Q: The target is a DUF3305 domain-containing protein from Hyphomicrobiales: MSMDAPTFRVGVVVERRPSKSPWVDHAWRIVAIIPEAIGTEPGHVLGHDGEAVLLYAGARSVEFHRVETGNYRDNLTSGSPGLWVTLALTDEEPGIRLISVTADPAEGESLTEIGDLMVEIAPMPPEIAERLAAFVETHHVERVFTKRKRQ

The starting design is a minibinder: QRRSRSSGREDFREARRALRKLMRKFVKFIRDNPDGDIDEVIYQLARAYFFLNNGDADDPDEVERLLREAEKLLEEARRRARRKRRRRRRR

How does it sit?

A: Two binder helices lie across the target's strands and loops. The first covers target I34, P35, E36 and I38 and reaches the helix bearing P126 and E130. The second runs over target V13, V31, A32 and L46, with polar contacts at H44, H48 and D49. All structures and effects here are computed predictions, judged at the interface, rather than measurements.

Q: Binder D39 hydrogen-bonds to target H44 and rests against L46. Is D39S predicted to bind worse than the starting design, our incumbent?

A: Yes, worse, and it has no reliable pose. Serine is shorter and uncharged, so it may fail to hold the histidine.

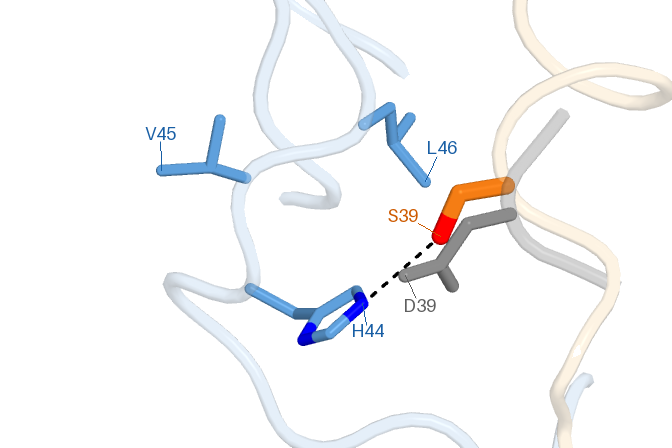
D39S beside target H44, V45 and L46, with the old side chain gray, the new one orange and target residues blue. Only one of the repeated predictions is pictured each time, with dashes for its possible hydrogen bonds; the text goes by what most predictions agree on, which may be fewer bonds.

Q: Binder R3 and R16 make no steady contact, while F50 lies on target R29 and V31. Could R3L+R16Y+F50H boost binding?

A: No, predicted binding falls sharply, and placement is uncertain. A more polar ring against V31 is one suspect, but the three mutations cannot be separated.

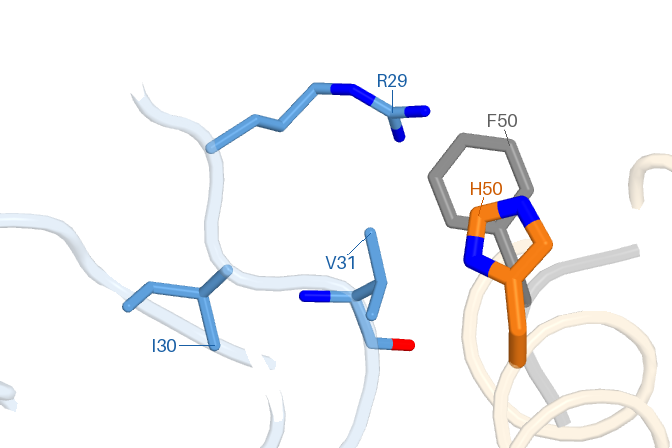
F50H beside target R29, I30 and V31.

Q: Binder I30 touches target E36 and I38, D39 bonds to H44, and A46 meets V13. Is it correct to expect I30D+D39E+A46K to outperform the incumbent?

A: Incorrect; it is predicted to underperform badly, with no dependable pose. Two nonpolar contacts become charged, which plausibly makes burial costly.

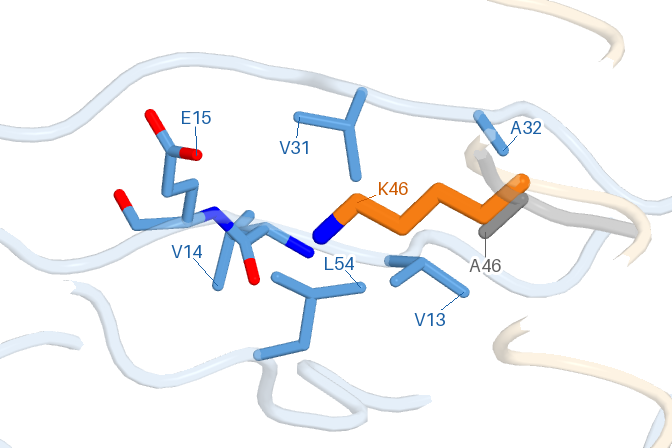
A46K overlaid on the incumbent's pose, near target V13, V31, A32 and L54.

Q: Binder F26 covers target I34, I30 meets E36 and I38, and Y49 covers A32. Claim: F26N+I30M+Y49R is a better binder. Agree or disagree?

A: Disagree; it is predicted to bind far worse and finds no clear position. Putting polar groups in place of two rings may leave this hydrophobic patch poorly covered.

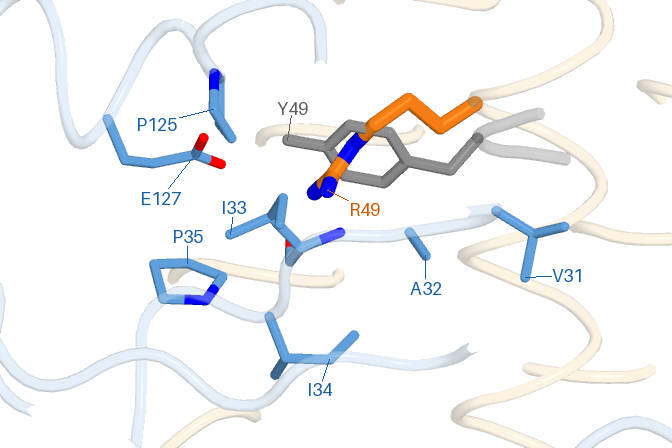
Y49R overlaid on the incumbent's pose, near target A32, I33, I34 and E127.

Q: Binder N53 sits against target P123. Is N53S expected to bind worse than the incumbent?

A: Yes, worse. Serine still touches P123, so the contacts alone don't explain the loss.

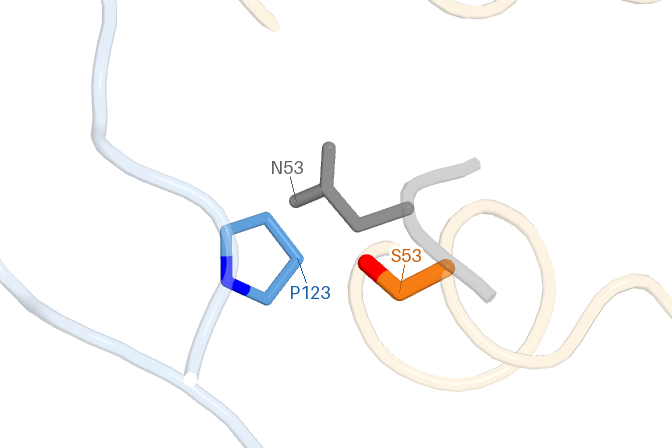
N53S beside target P123.

Q: Could I30Q, at the binder's contact with target E36 and I38, strengthen binding?

A: No, predicted binding drops. Glutamine touches target I38 and G39 and hydrogen-bonds to the G39 backbone, but the pose shifts. Binder M23 trades target P35 for E36, F26 trades I34 for I38, Y49 gains I34, and R20 loses P126. The new bond apparently doesn't repay that rearrangement.

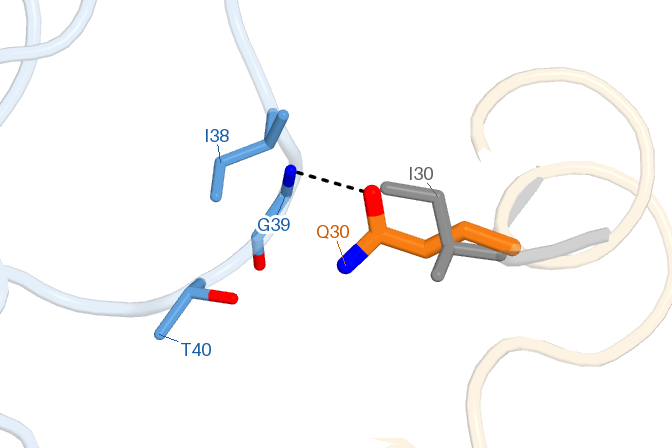
I30Q near target I38, G39 and T40, with the old binder overlaid on the new pose.

Q: Binder R20 touches target P126, V27 touches P35 and E36, and I42 touches L46. Would R20L+V27F+I42V be expected to outperform the incumbent?

A: No, it falls far short in the prediction, without a trustworthy pose. Phenylalanine might crowd the target loop, though either other mutation could contribute.

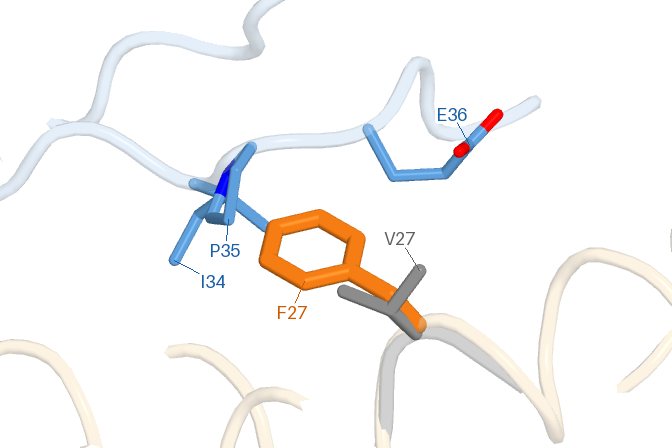
V27F overlaid on the incumbent's pose, near target I34, P35 and E36.

Q: Claim: I42W, changing only that binder contact with target L46, makes a better binder. Agree or disagree?

A: Disagree; predicted binding is much weaker, and docking is uncertain. Tryptophan is hydrophobic too, but probably too bulky for the space.

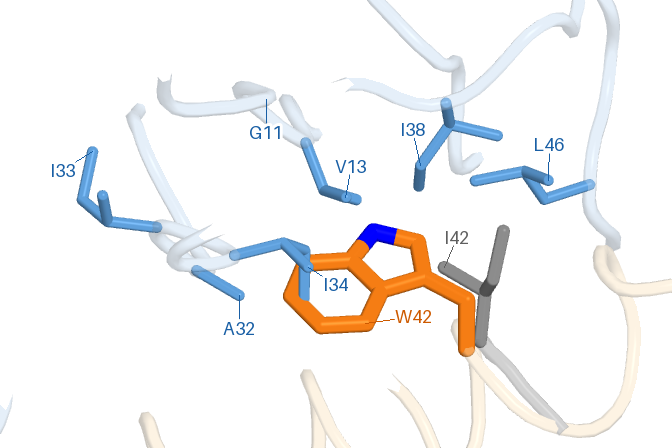
I42W overlaid on the incumbent's pose, near target V13, I34, I38 and L46.

Q: Binder F50 lies on target R29 and V31. Is F50M predicted to be worse?

A: No, it is about equivalent. Methionine keeps V31 but loses R29, and binder A46 loses target V13. Nonpolar cover for V31 may matter more than the ring itself.

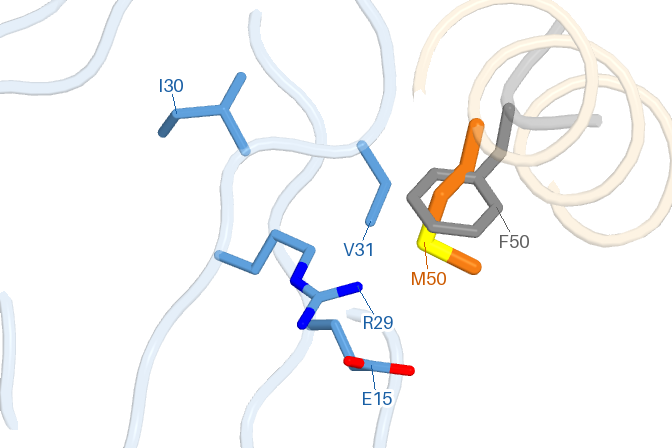
F50M beside target E15, R29, I30 and V31.

Q: Binder Y43 contacts target G47, H48 and L54 and hydrogen-bonds to the H48 backbone. R20 meets P126, and F50 meets R29 and V31. Could R20H+Y43R+F50N improve binding?

A: No, a large loss is predicted, with no settled pose. Stripping two aromatic contacts from the second helix may be responsible, but no single mutation can be blamed.

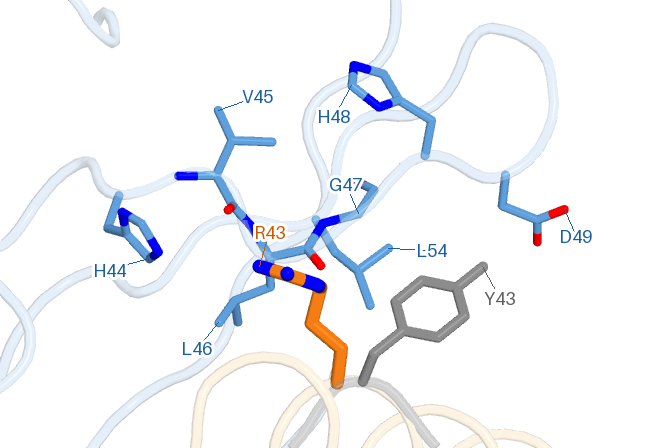
Y43R overlaid on the incumbent's pose, near target G47, H48, D49 and L54.

Q: Binder R24 forms a salt bridge with target E130. Is it correct to expect R24I to beat the incumbent?

A: Incorrect; it is predicted to do far worse and cannot be placed reliably. Isoleucine cannot pair with glutamate, suggesting that positive charge here helps position the first helix.

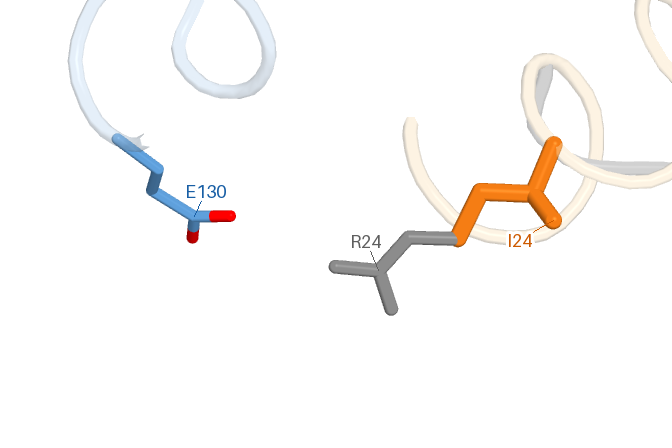
R24I overlaid on the incumbent's pose, near target E130.

Q: Binder F26, I30 and Y49 cover target I34, the E36 and I38 pair, and A32, respectively. Claim: F26Y+I30Y+Y49K binds better. Agree or disagree?

A: Disagree; it is modelled as far weaker, with its position in doubt. Extra bulk at binder position 30 or a charge over target A32 could each disturb the fit.

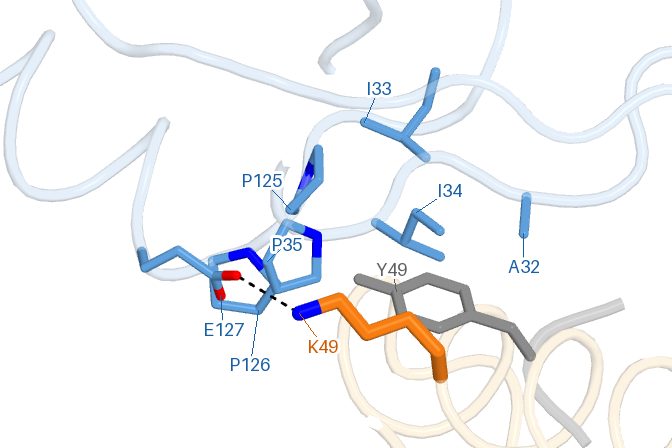
Y49K near target A32, I33, I34 and E127.

Q: Binder V27 touches target P35 and E36, Y43 holds G47, H48 and L54, and Y49 covers A32. Is V27I+Y43M+Y49M predicted to bind worse?

A: No, far better, and it becomes the incumbent. Binder I27 touches target E36, M43 lies on L46 and G47, and M49 keeps A32. The backbone hydrogen bond to H48 is gone, so this design evidently manages without it. Flexible nonpolar side chains may fit more closely than the tyrosines, but the credit belongs to all three mutations together.

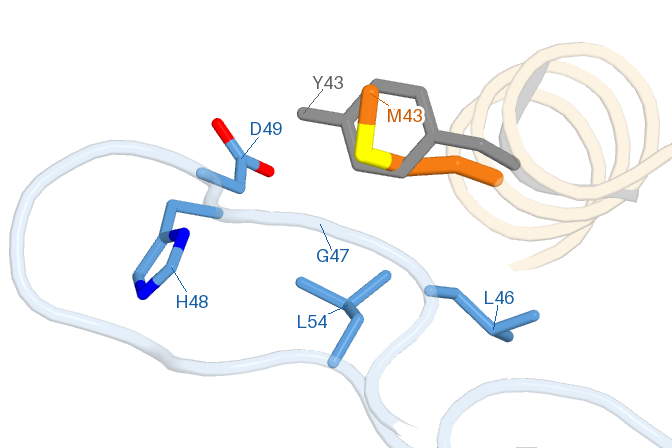
Y43M beside target L46, G47, H48 and L54.

Q: In this incumbent, binder I30 touches just target I38. Could adding I30V boost binding?

A: Yes, predicted binding improves, and this variant takes over as incumbent. Valine keeps the contact, and binder I27 gains target P35. A smaller nonpolar side chain may let the helix settle against the loop.

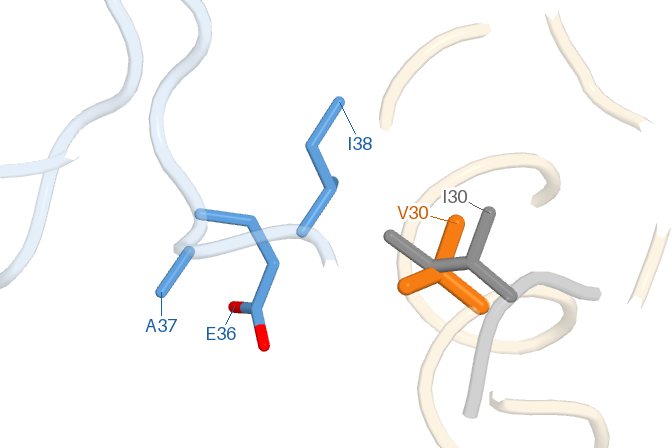
I30V beside target E36, A37 and I38.

Q: Binder R16 has no steady target contact. Would R16W be expected to outperform the incumbent?

A: No, it is predicted to underperform by a wide margin. Tryptophan reaches target P126, and binder M49 gains I33. These added contacts don't explain the loss, and show that touching more need not help.

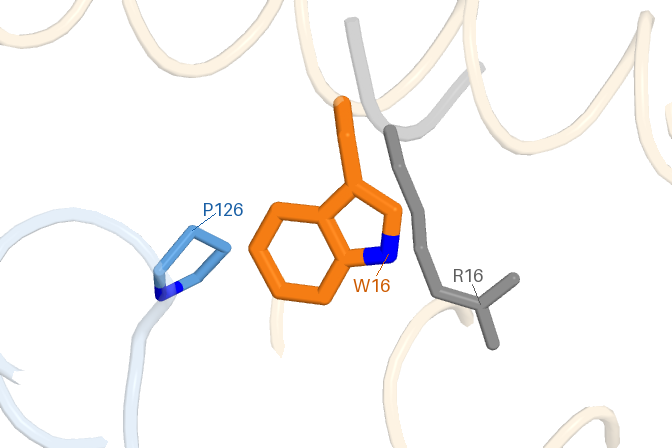
R16W beside target P126.

Q: Binder R47 now only grazes target D49. Claim: R47K is a better binder. Agree or disagree?

A: Disagree; predicted binding is about equal, so the incumbent stays. Lysine keeps both the charge and the faint contact, which probably explains the tie.

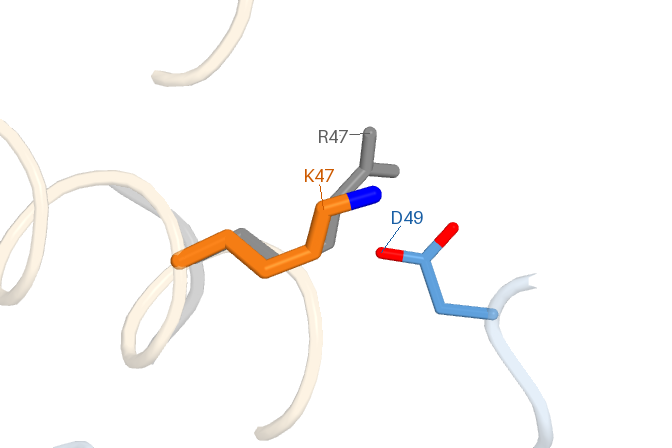
R47K beside target D49.

Q: Binder R20 touches target P126 and now forms a salt bridge with E130. M43 lies on L46 and G47, and N53 on P123. Is R20Y+M43F+N53G predicted to be worse?

A: Yes, far worse, with no convincing pose. It removes a charge partner, restores a bulky ring and puts flexible glycine in a helix, any of which might hurt.

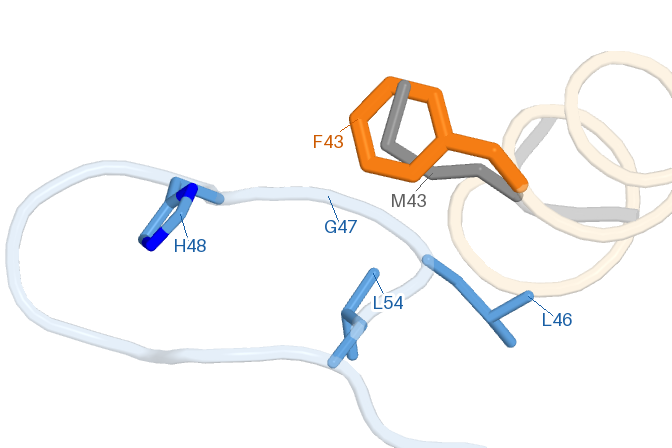
M43F near target L46, G47, H48 and L54.

Q: Which design is best overall?

A: The one carrying V27I+I30V+Y43M+Y49M, predicted to bind far better than the start, with a confidently modelled interface: QRRSRSSGREDFREARRALRKLMRKFIKFVRDNPDGDIDEVIMQLARAMFFLNNGDADDPDEVERLLREAEKLLEEARRRARRKRRRRRRR

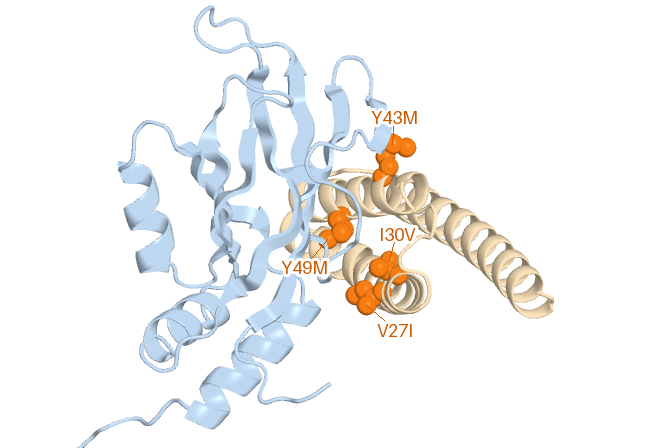
The final complex, with the target pale blue, the binder pale orange and side chains changed from the start as orange spheres.

Q: What does this target want from a binder?

A: The predictions favor a nonpolar face of moderately sized side chains. On the first helix, binder M23, I27 and V30 cover target I34, P35, E36 and I38. On the second, binder I42 and M43 cover target L46, A46 meets V13, M49 meets A32, and phenylalanine or methionine at 50 covers V31.

Around that face, they favor keeping binder D39 for target H44 and N53 against P123. Arginines suit the target's acidic residues: in the best design, binder R20 pairs with E130 and R31 with E36. Binder R24, the original partner of E130, also looks worth keeping, while position 47 accepts arginine or lysine.

They disfavor tryptophan at binder positions 16 and 42, glutamine at 30, serine at 39 or 53, and isoleucine at 24. Charges within the nonpolar face also look risky, though that evidence comes only from combined mutations.